# Variants of a minibinder against a Methanosphaera protein

The target is a predicted organic radical activating enzyme from Methanosphaera, possibly a single domain of it.

Target sequence: MFLRVNTIIENTMVEGPGNRTSIFVQGCLKHCIGCNSPQTWDLDGGILYDVKKLAKNILKNKDIEGVTFSGGEPFLQSKALGELAVILHDNGLSIVTFTGYTYDIIRKINCSNWNKLLSQTDILISGFFNQDKITYKKPWIGSLNQKYHFLTDKYSYLENNLDSIENKIEIRLNKDGSFVVNGMGNNKEIRKFFENMM

Starting binder sequence: GKIERLPIIVVLDASGLSDDTLDEMARRIADELKDMGGVRVVAYADYREGTVVVEIHVRNLTRREILEALRRVVRAWRRLLREFESR

All structures and binding outcomes described here are computed rather than measured.

1. L70F ranks about level with the starting design, which remains the reference. In binder helix 2, L70 lies against target I171, F193 and F194. Phenylalanine keeps these partners and adds target I190, but binder I8 loses contact with I171, so the ring may redistribute packing more than improve it.

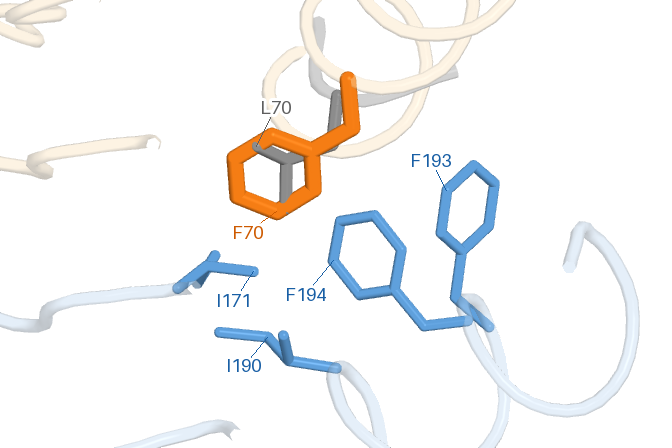
L70F, with the old side chain in gray, the new one in orange and target I171, I190, F193 and F194 in blue. The close-ups each come from a single predicted structure, whose polar contacts are dashed; some don't hold up in repeat predictions, and the text doesn't count them.

2. I9T leaves the ranking essentially unchanged. Either residue at this position in binder strand 1 forms backbone hydrogen bonds with target I169 and I171. The smaller, polar threonine gives up packing against target E170, while binder V10 gains target I171. The preserved strand pairing probably explains the tolerance.

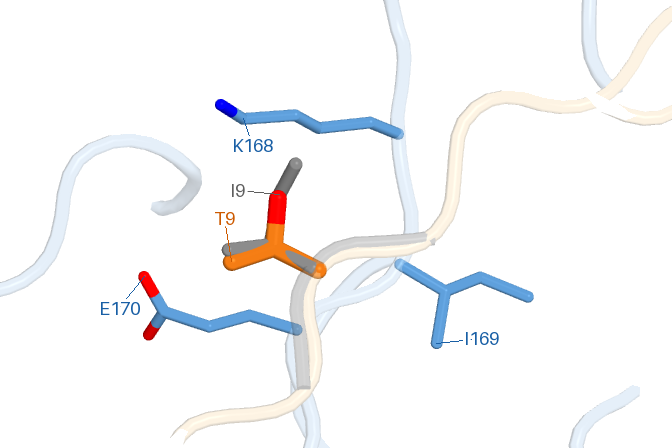
I9T beside target K168, I169 and E170.

3. S15R ranks alongside the reference. This binder loop residue hydrogen-bonds to target K175 through its own backbone. Arginine does the same, and its long, charged side chain finds no additional partner.

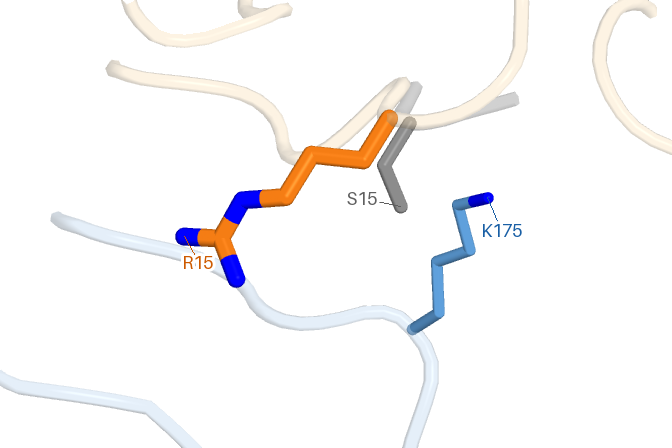
S15R with target K175.

4. With L67I, the rank holds steady. Leucine in binder helix 2 touches target E189, I190 and F193. Isoleucine, which branches closer to the backbone, loses I190, but binder L70 picks up that contact and may compensate.

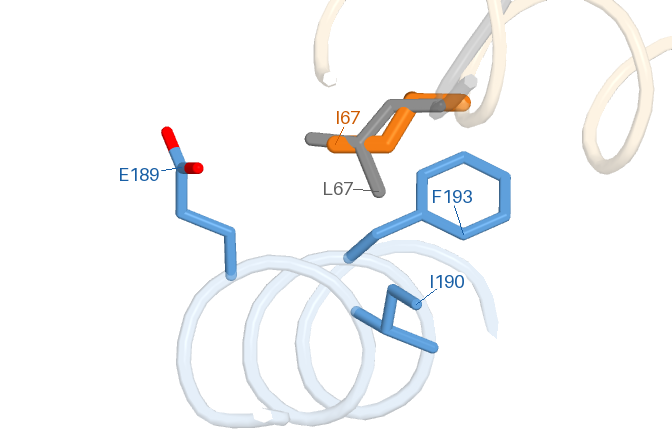
L67I near target E189, I190 and F193.

5. V74S ranks neither higher nor lower. Serine, although smaller and polar, preserves the contact that valine makes from binder helix 2 to target M197. Nearby, binder L70 trades target F193 for I190, and binder W77 loses target M198, without evident cost.

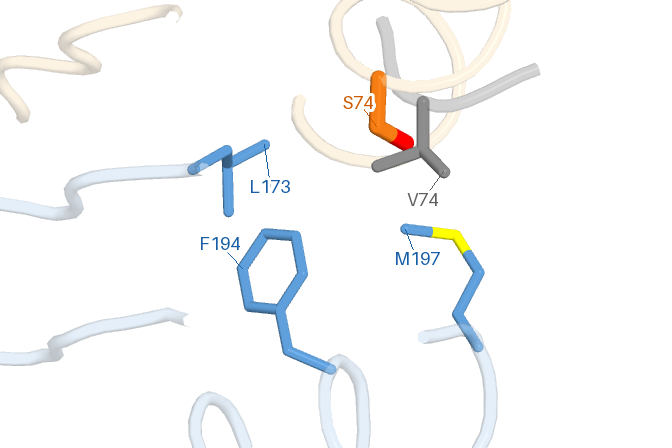
V74S with target L173, F194 and M197.

6. R71A makes no appreciable difference to the rank. Both arginine and alanine rest against target F193 from binder helix 2, suggesting that the positive charge and extra length contribute little here.

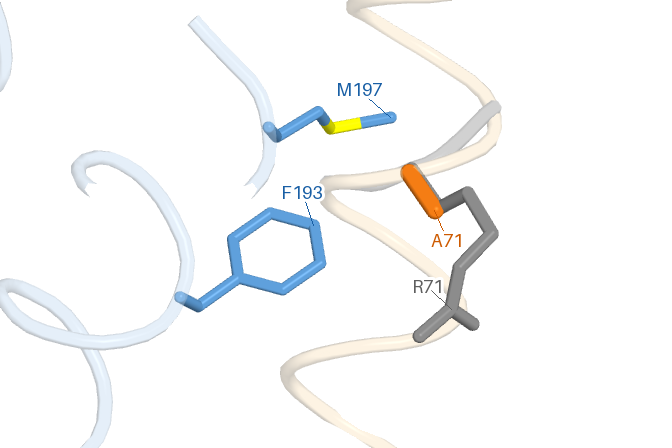
R71A beside target F193 and M197.

7. P7L ranks higher and becomes the reference. In binder strand 1, proline contacts target E166 and K168 and pairs through its backbone with I169. Leucine retains all this and adds a backbone hydrogen bond with target N167, plausibly because it has the amide hydrogen that proline lacks. Binder L6 now also meets N167, while binder R5 lies against E166 and hydrogen-bonds to the backbone of target D163. The extended strand pairing is a likely source of the gain.

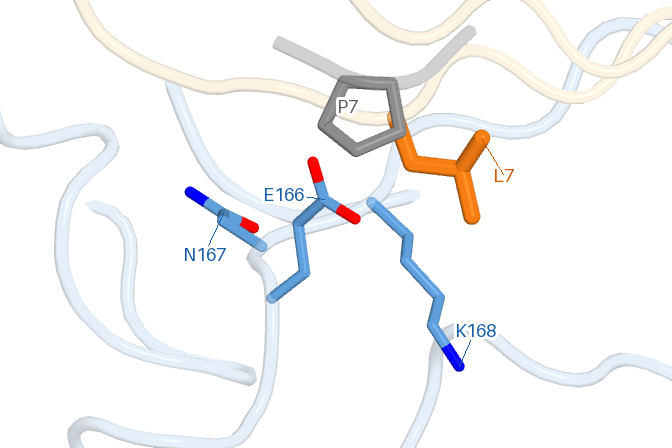
P7L with target E166, N167 and K168.

8. S15K ranks on a par with the new reference. Lysine keeps the hydrogen bond from the binder loop's backbone to target K175 and, like arginine, adds nothing through its side chain.

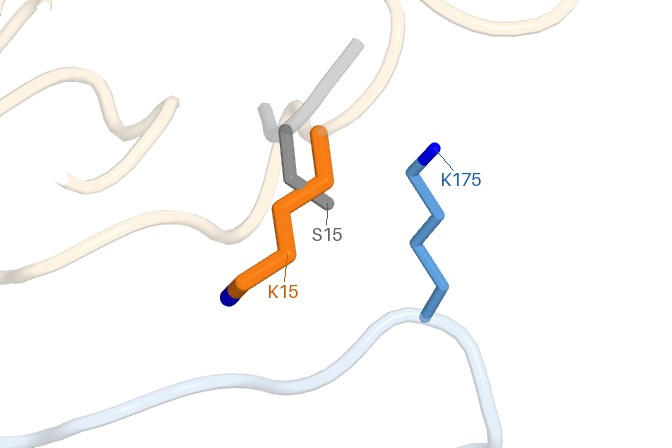
S15K near target K175.

9. L7D ranks lower, so leucine stays. Aspartate preserves the backbone bonds to target N167 and I169 and the contacts with E166 and K168, but places a negative charge close to E166. Binder R5 gains a salt bridge to E166, and binder L6 loses K168. Since the strand pairing survives, repulsion between the carboxylates is the likely penalty.

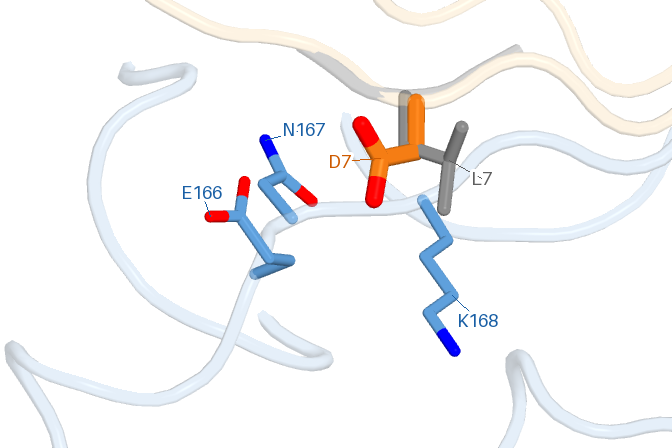
L7D with target E166, N167 and K168.

10. The L6Y variant roughly ties with the reference. Tyrosine in binder strand 1 meets the same target residues as leucine: Y136, N167, K168 and I169. The ring adds no partner, while binder E4 loses its salt bridge to target K137 and binder L67 loses target I190.

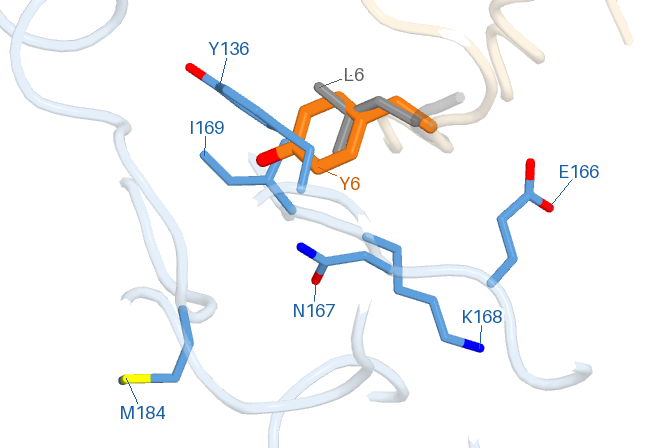
L6Y among target Y136, E166, N167, K168, I169 and M184.

11. I8V has no clear effect on the ranking. In the reference, this binder strand 1 residue only grazes target I169 and I171. Valine does likewise, so shortening the side chain probably sacrifices little packing.

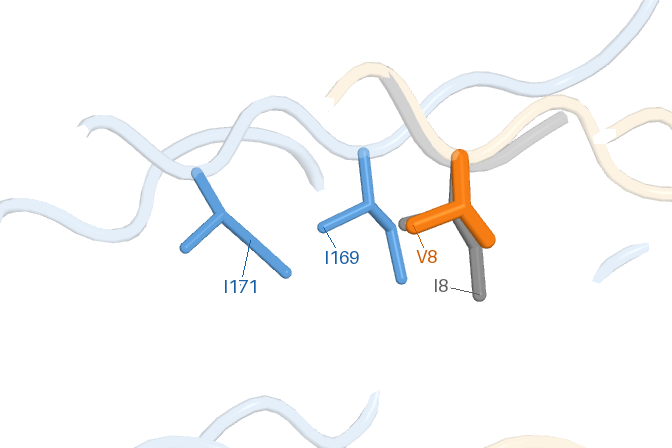
I8V beside target I169 and I171.

12. V11E ranks about the same as the reference. Valine in binder strand 1 pairs with the backbone of target I171 and L173 and leans on R172. Glutamate keeps these interactions and adds a salt bridge to R172, while binder V10 gains I171. The cost of stripping water from the charges may offset the new attraction.

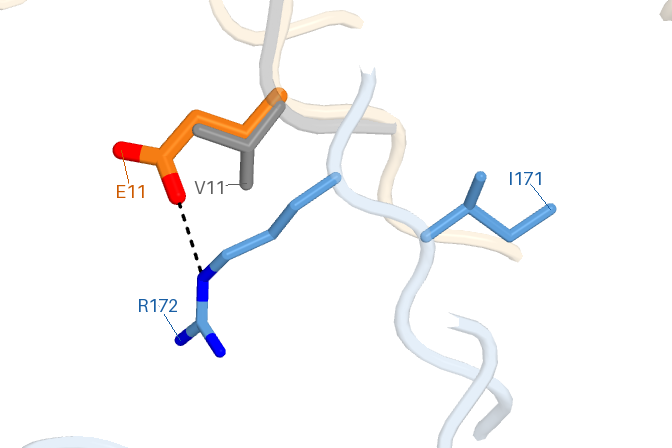
V11E with target I171 and R172.

13. With E49R, the design ranks higher, and the edit is carried forward. Glutamate in this binder loop has no consistent partner on the target, whereas arginine hydrogen-bonds to target N11 and forms a salt bridge with target D63. Reversing the charge near this acidic residue appears to outweigh the loss of binder R5's hydrogen bond to the target D163 backbone.

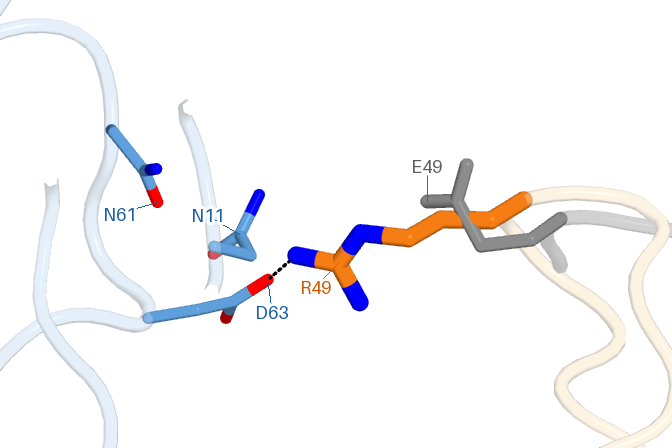
E49R near target N11, N61 and D63.

14. S15P leaves the rank about where it was. Proline, with no amide hydrogen, replaces the binder loop's backbone hydrogen bond to target K175 with simple packing. Binder D13 and L81 also stop packing against K175, suggesting that the exact arrangement around this lysine is not critical.

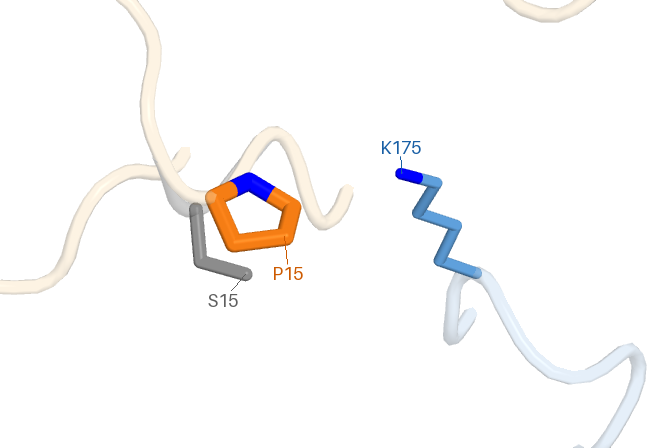
S15P beside target K175.

15. The V11I variant ranks higher and takes over as the reference. Isoleucine maintains the backbone bonds to target I171 and L173 and the contact with R172, and also reaches target E170. Like valine, and unlike glutamate, it has a beta-branched shape suited to strands. Its extra carbon probably helps by covering the hydrocarbon portions of both charged target side chains.

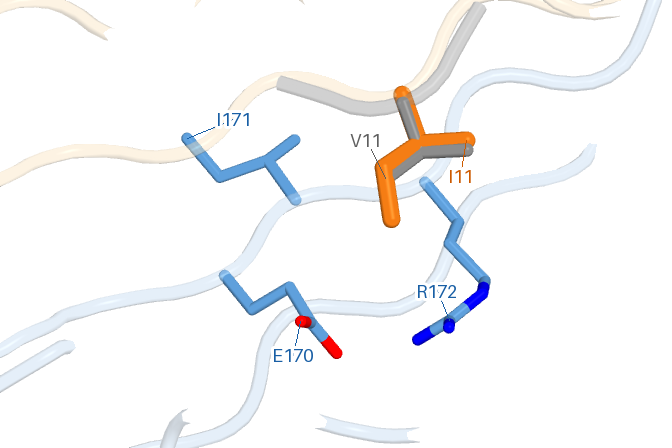
V11I with target E170, I171 and R172.

16. L67F ranks level with this reference. From binder helix 2, phenylalanine touches target E189, I190 and F193 just as leucine does, so an aromatic ring seems to offer no advantage on this patch.

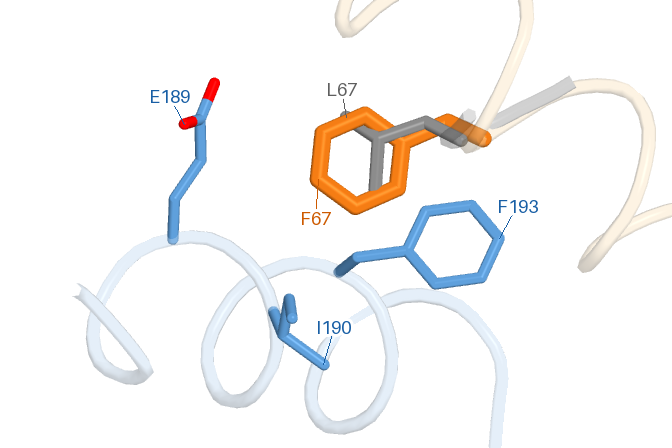
L67F near target E189, I190 and F193.

17. After W77Y, the ranking is much the same. Tryptophan in binder helix 2 spans target L173, N174, K175 and M198, whereas the smaller tyrosine retains only L173. Binder V74 gains L173, but binder D13 loses its hydrogen bond to the K175 backbone and binder L70 loses target F194. The contacts do not explain why these losses are tolerated.

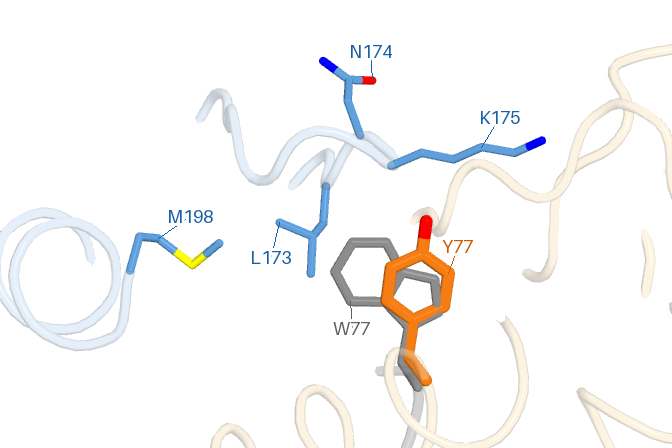
W77Y among target L173, N174, K175 and M198.

18. R59H ranks about even with the reference and is not retained. Arginine in binder strand 3 forms a salt bridge with target E166, while the shorter, mostly neutral histidine makes no lasting target contact. That bridge appears dispensable.

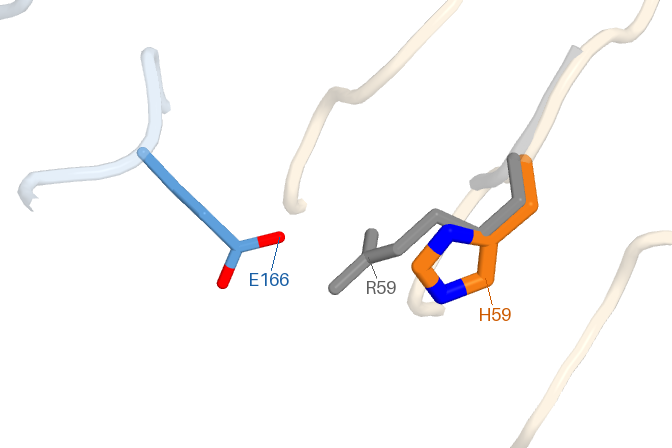
R59H with target E166.

The best design overall is variant 15, which combines P7L, E49R and V11I. It ranks far higher than the starting design, and its interface is predicted with confidence.

Final binder sequence: GKIERLLIIVILDASGLSDDTLDEMARRIADELKDMGGVRVVAYADYRRGTVVVEIHVRNLTRREILEALRRVVRAWRRLLREFESR

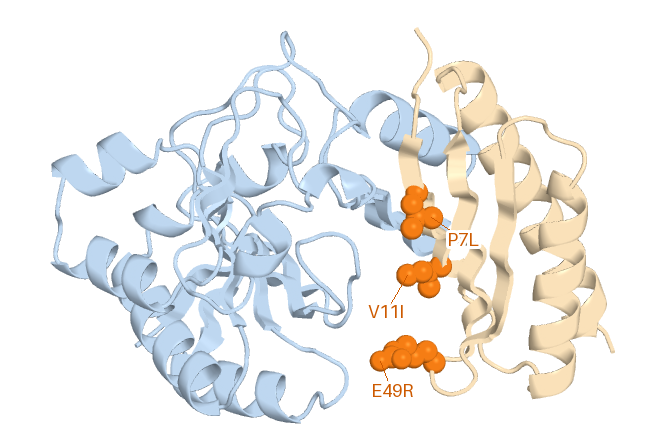
The final complex, with the target in pale blue, the binder in pale orange and the side chains changed by P7L, V11I and E49R as orange spheres.

The predictions favor a binder strand that pairs with target N167 to L173 through the backbone of binder positions 7, 9, 11 and 13. Position 7 does best with leucine, which offers an amide hydrogen and an uncharged side chain; proline, or an acid beside target E166, is best avoided. Position 11 favors isoleucine lying across target E170 and R172, whereas a salt bridge from there brings no gain. At binder position 49, arginine is preferred to glutamate and joins binder R48 in engaging target D63.

In helix 2, binder L67, L70, V74 and W77 cover a largely hydrophobic target surface that includes I171, L173, I190, F193, F194, M197 and M198. Nonpolar side chains suit it, but larger rings at binder positions 67 and 70 bring no predicted benefit, and serine at 74 or tyrosine at 77 is tolerated. Binder positions 6, 8, 9, 15, 59 and 71 also accept the single edits tried, although those edits are untested in combination.